Designing a nanobody against a Streptomyces SsgA family regulator

The target is an SsgA family sporulation/cell division regulator from Streptomyces.

Target sequence: MATFSDGSLPDQRSTTRRVIAHQVREDTRIPVTTTLRYDSRDPYAVGFVFHVAPGADVVWYVDRGMLHAGVDAPAGTGDVRVSPSPGGEVLLDLDRDGHRALIAVDRGPLVKLLRKSYALVPLGGESAHLDWTAVTDALAS

Starting nanobody, numbered sequentially along its chain: QLQLVESGGGLVQAGGSMRLSCAASRNIDLFAVGWHRQAPGKQRELVAKIIYERTDYADSVKGRFTISRDNTKNTVYLQMNSLKVEDTAVYYCAALRLSDLDLYWGQGTQVTVSS

Predicted complex (target, then binder):
Amino acid sequence: MATFSDGSLPDQRSTTRRVIAHQVREDTRIPVTTTLRYDSRDPYAVGFVFHVAPGADVVWYVDRGMLHAGVDAPAGTGDVRVSPSPGGEVLLDLDRDGHRALIAVDRGPLVKLLRKSYALVPLGGESAHLDWTAVTDALAS
Amino acid sequence: QLQLVESGGGLVQAGGSMRLSCAASRNIDLFAVGWHRQAPGKQRELVAKIIYERTDYADSVKGRFTISRDNTKNTVYLQMNSLKVEDTAVYYCAALRLSDLDLYWGQGTQVTVSS
Repeated sequence: MATFSDGSLPDQRSTTRRVIAHQVREDTRIPVTTTLRYDSRDPYAVGFVFHVAPGADVVWYVDRGMLHAGVDAPAGTGDVRVSPSPGGEVLLDLDRDGHRALIAVDRGPLVKLLRKSYALVPLGGESAHLDWTAVTDALAS
Repeated sequence: QLQLVESGGGLVQAGGSMRLSCAASRNIDLFAVGWHRQAPGKQRELVAKIIYERTDYADSVKGRFTISRDNTKNTVYLQMNSLKVEDTAVYYCAALRLSDLDLYWGQGTQVTVSS
């Protein structure tokens, strides 16, 4: 993976934060070690890496703008929804091919990850960080 | 895993209008979406693309076609105005997952422009 740097500042393209999320099922809450990540080369997405078992990760990508809105008010429709919940959590309602997961993540760490991501790519500035040639070539193939 | 279903094609008179829809089986917020067409005996060509709010068009359709998306319905549209006989083709929706550039295709919808 190639990087460019001006040589006077650290070249940081990504930020991560490890948290304990909870999968909410009926009346149980199952802790899941989770890595939040943002990479400026995929500027619209925040990754949620759920470490569900040794050597077994489940990865979801959620739109950063939706997360930005969803930490304070319900955002999204259909199979990806984000909303605040009582007690300082953010609820992710994720449905992939009929497999629904309801995940609670503490608001504080999520907001901190988002704020660090804005230092890499300002909200609304994502298009300047997308490789438009690569996307266009792939879409045209 | 991702399924795309085009609809809205059919027969239309030259100078007329038609709107195509591409319905995705799940969230496509993090996908680029394009409309391709293939006329009989010709190579498939990308005519319109949308990534978030940014759109671009092939020269042959600029000013006549408009691509748009409604993420609340996981649907992308192609509004086709001032249709010409040379717009006759099978139109395909394609969605590209931005994280790994994996490409998914719909099965196509026929558009026939008669004089």

Every structure here, and every gain, loss or tie, is a computed estimate rather than a measurement.

The first variant carries L96I in CDR3, where the binder's Leu96 rests against the target's helical Val135, Ala138 and Leu139. The modelled interface improves, making this the best design so far. Ile96 keeps target Ala138 and Leu139 but loses Val135, while binder Asp56, Arg97 and Leu98 reach target Trp132, Tyr61 and Asp42, respectively. The benefit may come from these surrounding adjustments.

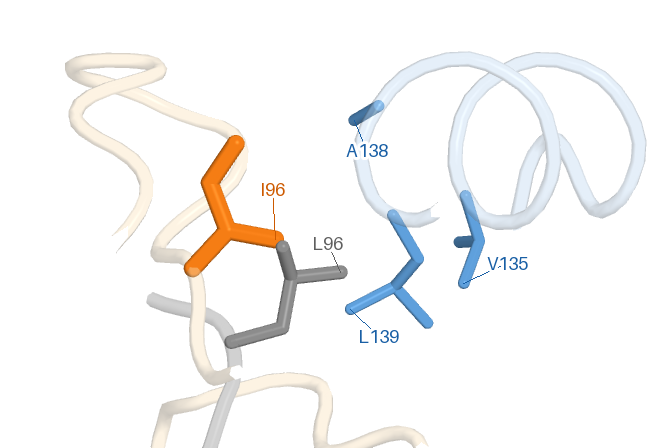
L96I beside target Val135, Ala138 and Leu139, with the old side chain gray, the new one orange and target residues blue. Only one of the repeated predictions is pictured each time, with dashes for its possible hydrogen bonds; only those that persist from model to model count as bonds in the text.

Next comes L30N/K49L/D56F/R97V. In CDR1, Leu30 nestles among target Tyr44, Ala45, Tyr61, Val62 and Asp63. Binder Lys49 and Asp56 hydrogen-bond to target Thr136 and Trp132, respectively, and Arg97 touches target Tyr61. The variant ranks far worse and cannot be placed reliably on the target. Making a well-packed leucine polar and removing hydrogen-bonding groups could both contribute.

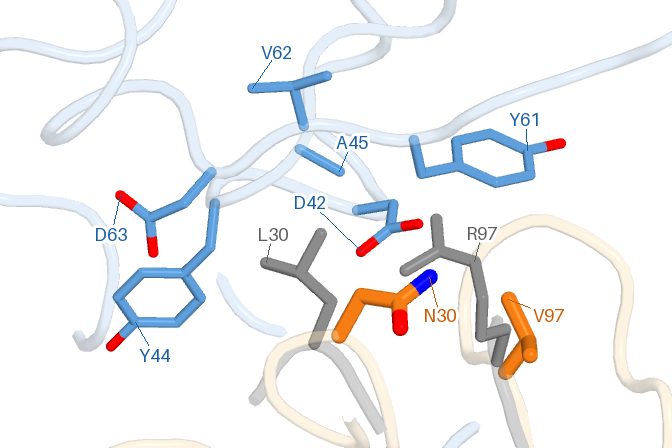
L30N and R97V overlaid on the earlier pose, near target Tyr44, Tyr61 and Asp63.

R54W/D56A/A94Y/R97M alters CDR2 and CDR3. Binder Arg54 hydrogen-bonds to the backbone of target Ser127 and, like Asp56, lies against target Trp132. Ala94 grazes target Leu139, and Arg97 meets target Tyr61. The combination is expected to hurt greatly. No dependable pose emerges; the new aromatic rings may crowd the interface, though no single mutation can be blamed.

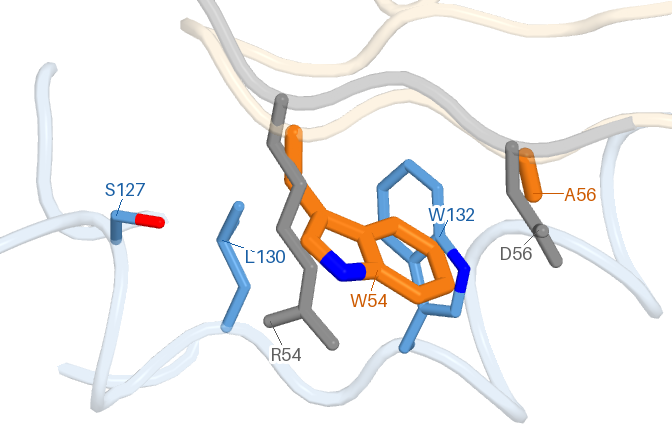
R54W and D56A overlaid on the earlier pose, near target Ser127, Leu130 and Trp132.

R54D alone reverses the charge of the binder residue touching target Ser127 and Trp132. The modelled interface deteriorates sharply, leaving the binding orientation uncertain. Aspartate lacks arginine's reach and hydrogen-bond donors, which may matter in this particular sequence.

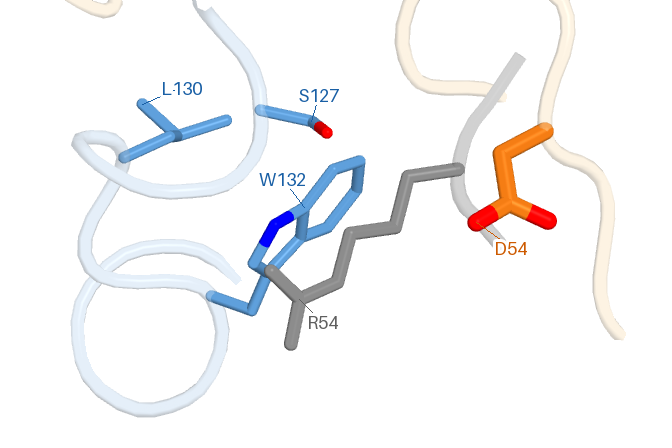
R54D with target Ser127, Leu130 and Trp132.

L30W/Y52H/R54T/I96W changes residues across the site. Binder Leu30 and Tyr52 both touch target Tyr44 and Asp63, Arg54 meets target Ser127 and Trp132, and Ile96 sits on target Ala138 and Leu139. This variant ranks far worse, with no trustworthy placement. The tryptophans may be too bulky, but their effects cannot be separated from the CDR2 changes.

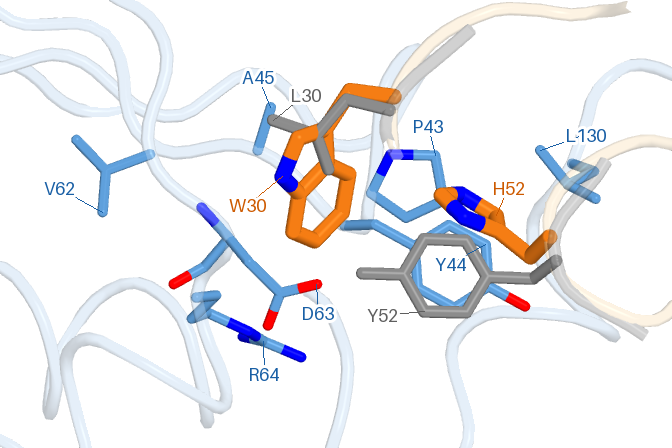
L30W and Y52H overlaid on the earlier pose, near target Tyr44, Val62 and Asp63.

Y52R replaces the CDR2 tyrosine that leans on target Tyr44 and hydrogen-bonds to target Asp63. The mutation is expected to help, and it joins L96I in the best design so far. Arg52 still lies against the target tyrosine and now forms a salt bridge with the aspartate. Arginine probably suits this spot because it preserves packing while adding a complementary charge.

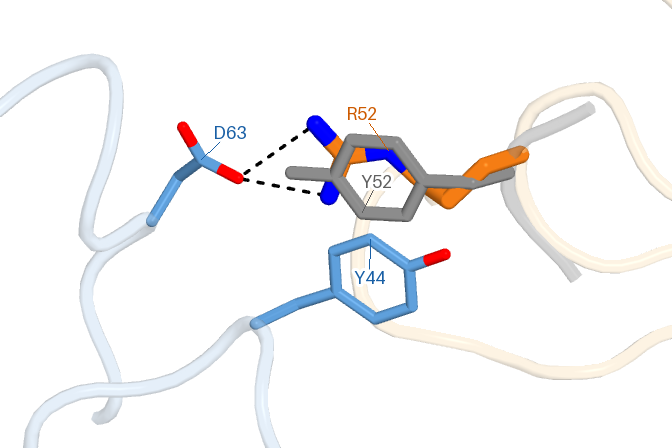
Y52R with target Tyr44 and Asp63.

In G34Y/R52L/R54M/A94F, aromatics replace binder Gly34 and Ala94, which only brush target Leu139. Hydrophobic residues replace Arg52, paired with target Asp63, and Arg54, bonded to target Ser127. The modelled interface deteriorates greatly, and no pose is convincing. Losing the salt bridge and crowding the target leucine are both plausible causes.

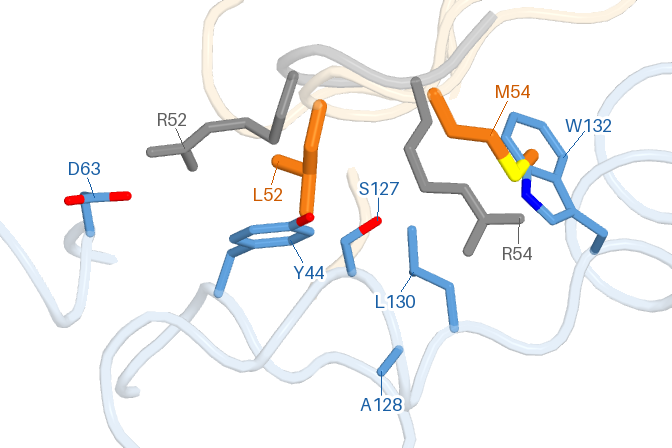
R54M and R52L overlaid on the earlier pose, near target Asp63, Ser127 and Trp132.

D100E lengthens a CDR3 aspartate that scarcely reaches target Tyr61. The ranking is about the same, so the mutation is not kept. Glu100 packs against that tyrosine and hydrogen-bonds to it, but the cost of ordering a longer side chain may offset the gain.

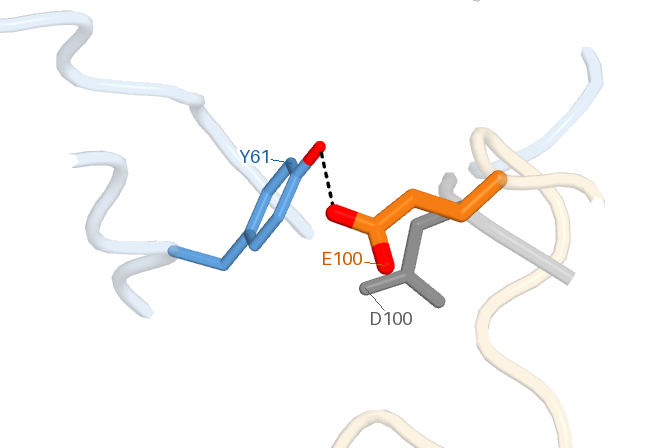
D100E with target Tyr61.

R26H changes a CDR1 arginine in marginal contact with target Asp79. It is expected to make little difference and is set aside. His26 settles against target Arg96, and binder Ala32 picks up target Leu139, but these contacts apparently add little.

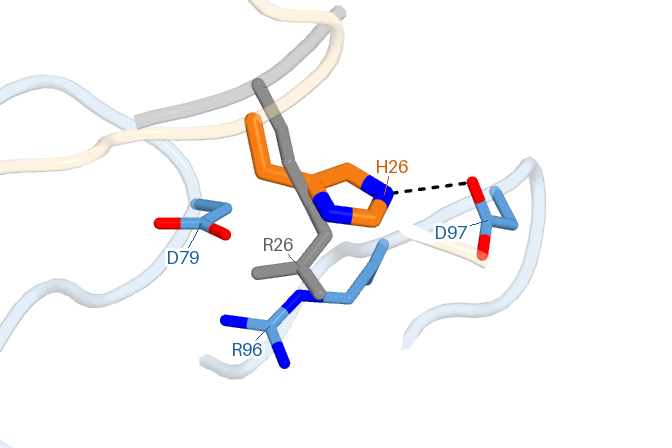
R26H with target Asp79, Arg96 and Asp97.

R54D returns, now alongside Arg52, again replacing the binder arginine that contacts target Ser127 and Trp132. The modelled interface holds roughly steady, and Arg54 stays. Asp54 hydrogen-bonds to target Ser127 and touches target Leu130 and Trp132. Since the same mutation was very damaging with Tyr52, the Arg52 salt bridge may anchor CDR2 well enough to tolerate it.

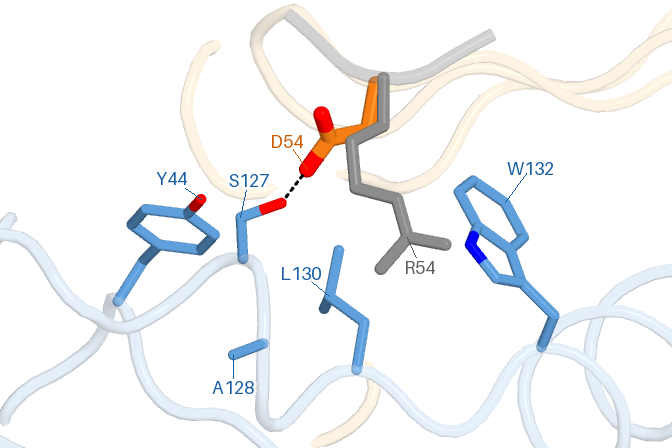
R54D with target Tyr44, Ser127, Leu130 and Trp132.

I51V trims a CDR2 isoleucine lying against target Tyr44, Leu130 and Trp132. The variant ranks about level and is not adopted. Val51 keeps those partners and adds target Val135, suggesting that either branched side chain fits this hydrophobic patch.

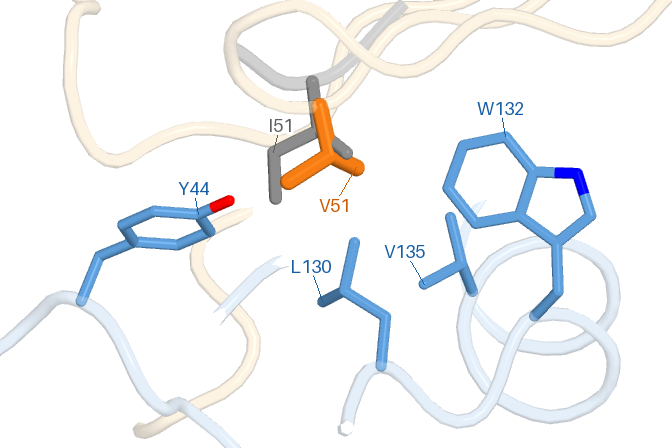
I51V with target Tyr44, Leu130, Trp132 and Val135.

R26H/I51V/I96L/L101F combines two earlier mutations with a reversion and a new CDR3 ring. Beforehand, Arg26 grazes target Asp79, Ile51 contacts target Tyr44, Leu130 and Trp132, Ile96 meets target Ala138 and Leu139, and Leu101 just reaches target Ala138. The variant ranks better and becomes the best design so far. Phe101 spreads over target Ala134, Val135 and Ala138, and Leu96 regains target Val135. His26 touches target Arg96 and hydrogen-bonds to target Asp97, as does the backbone of binder Gln1, while Val51 loses target Tyr44. Fuller coverage of the helix is a plausible reason, although the credit belongs to the combination.

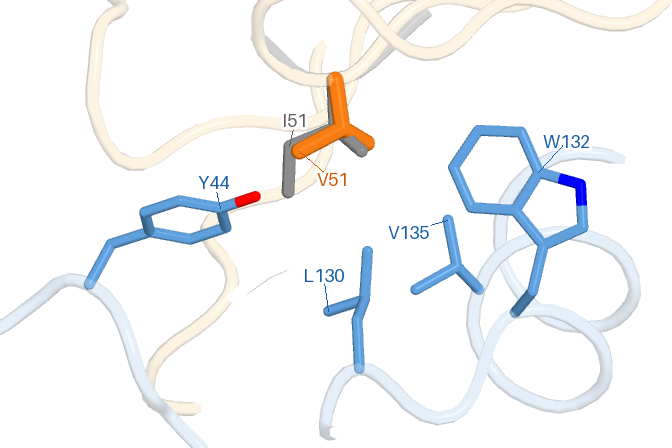
I51V, one of the combined mutations, with target Tyr44, Leu130, Trp132 and Val135.

L96W enlarges the binder leucine seated on target Val135, Ala138 and Leu139. The modelled interface deteriorates. Trp96 touches target Ala134 in place of Leu139, and binder Asp56 and Leu98 lose target Trp132 and Leu130. The large ring seems to disturb nearby packing, which a new salt bridge from binder Arg97 to target Asp42 does not make up for.

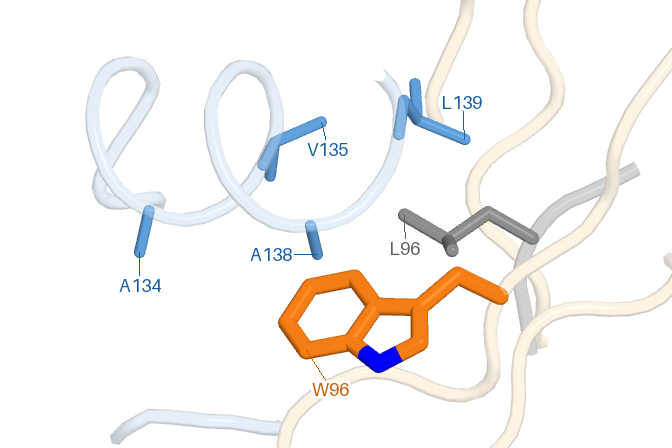
L96W with target Ala134, Val135, Ala138 and Leu139.

L96I revisits isoleucine at the same contact with target Val135, Ala138 and Leu139. The expected effect is about neutral, so Leu96 remains. Ile96 retains these partners, while binder Phe101 loses target Val135 and Ser99 gains a hydrogen bond to target Asp42. Isoleucine's earlier advantage appears to depend on the surrounding sequence.

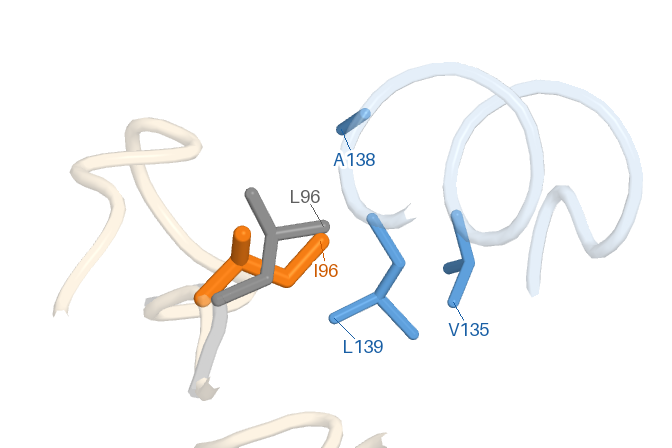
L96I with target Val135, Ala138 and Leu139.

F101D puts an acid in place of the binder ring covering target Ala134, Val135 and Ala138. This is expected to hurt. Asp101 finds no lasting partner, and binder Leu96 loses target Val135. A short, charged side chain probably prefers water to this nonpolar helix face.

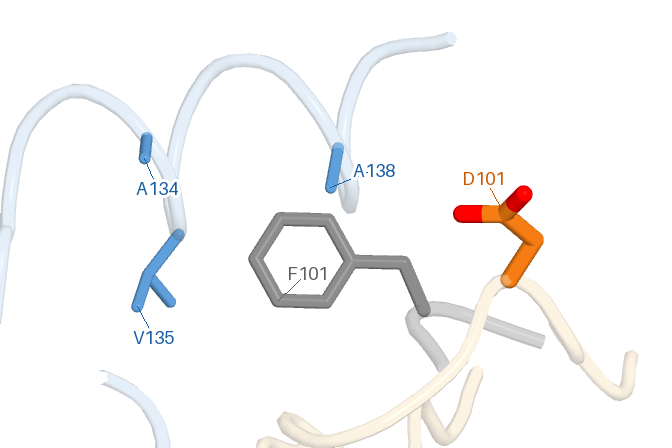
F101D with target Ala134, Val135 and Ala138.

With L96F, a phenyl ring takes over the binder's contact with target Val135, Ala138 and Leu139. The variant ranks worse. Phe96 keeps the same partners, but Phe101 loses target Ala134 and His26 loses its hydrogen bond to target Asp97. As with tryptophan, extra bulk may shift how the nanobody sits.

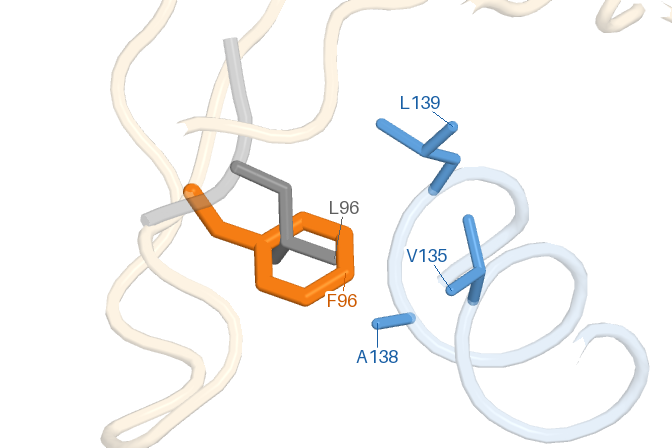
L96F with target Val135, Ala138 and Leu139.

H26R reverts the binder histidine that touches target Arg96 and hydrogen-bonds to target Asp97. The ranking hardly moves, and His26 stays. Arg26 forms a salt bridge with target Asp79 but also approaches the positive target Arg96, so attraction and repulsion may roughly cancel.

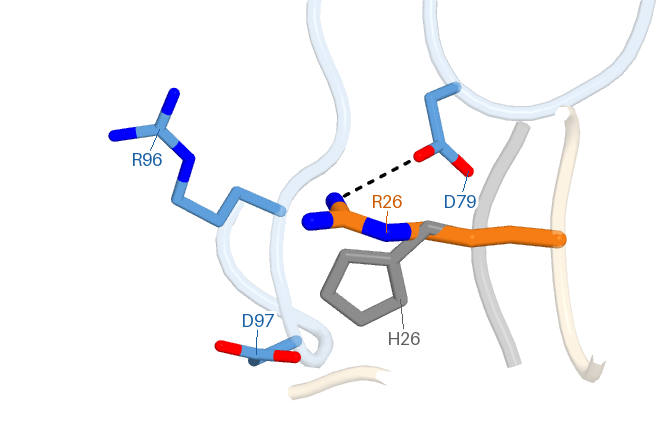
H26R with target Asp79, Arg96 and Asp97.

H26R/I28F/V51I/R54G spans CDR1 and CDR2. Binder His26 contacts target Arg96 and Asp97, Ile28 has no consistent partner, Val51 meets target Leu130 and Trp132, and Arg54 engages target Ser127 and Trp132. The modelled interface deteriorates severely. Arg26 sits near target Arg96, Phe28 remains unengaged, and Ile51 adds target Val135. Gly54 loses target Ser127 and only skims target Trp132, which binder Asp56 also releases. A looser CDR2 could explain the drop, but the glycine is not tested alone.

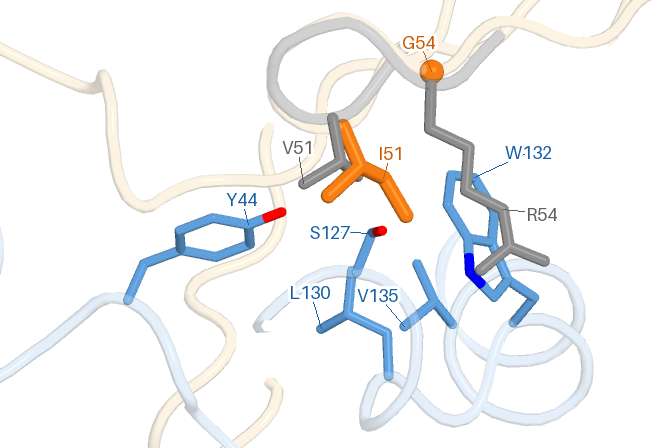
V51I and R54G with target Ser127, Leu130, Trp132 and Val135.

The best design overall carries R26H/I51V/Y52R/L101F, with binder position 96 back at leucine. It ranks far better than the start, and its interface is predicted with confidence.

Final sequence: QLQLVESGGGLVQAGGSMRLSCAASHNIDLFAVGWHRQAPGKQRELVAKIVRERTDYADSVKGRFTISRDNTKNTVYLQMNSLKVEDTAVYYCAALRLSDFDLYWGQGTQVTVSS

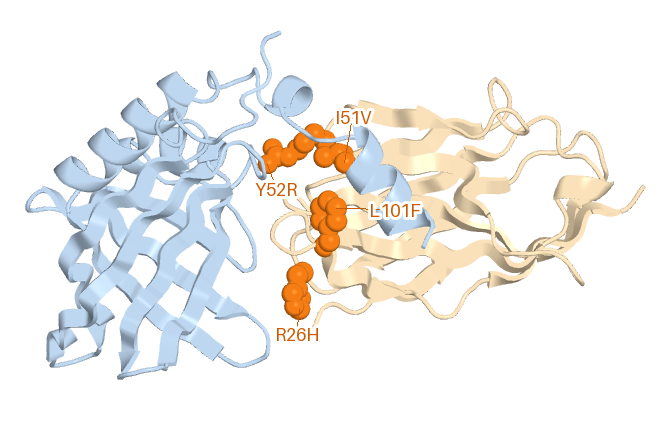
The final complex, with the target pale blue, the binder pale orange and the side chains changed by R26H/I51V/Y52R/L101F as orange spheres.

The predictions favor hydrophobic coverage of the target helix from Trp132 to Leu139, with side chains sized to each spot. On the binder, that means leucine or isoleucine at 96, phenylalanine at 101, and valine or isoleucine at 51. They also favor arginine at 52, paired with target Asp63 beside Tyr44. Binder Leu30, Lys49 and Asp56 hold contacts that seem worth preserving, although none is changed alone. Position 54 appears to want a side chain that reaches target Trp132 and hydrogen-bonds to target Ser127: arginine serves, and aspartate is tolerated once Arg52 is present. Binder position 26 accepts histidine or arginine, and 100 accepts either acid.

The predictions argue against aromatic bulk at binder position 96, aspartate at 101, and combinations that strip CDR2 of its polar contacts.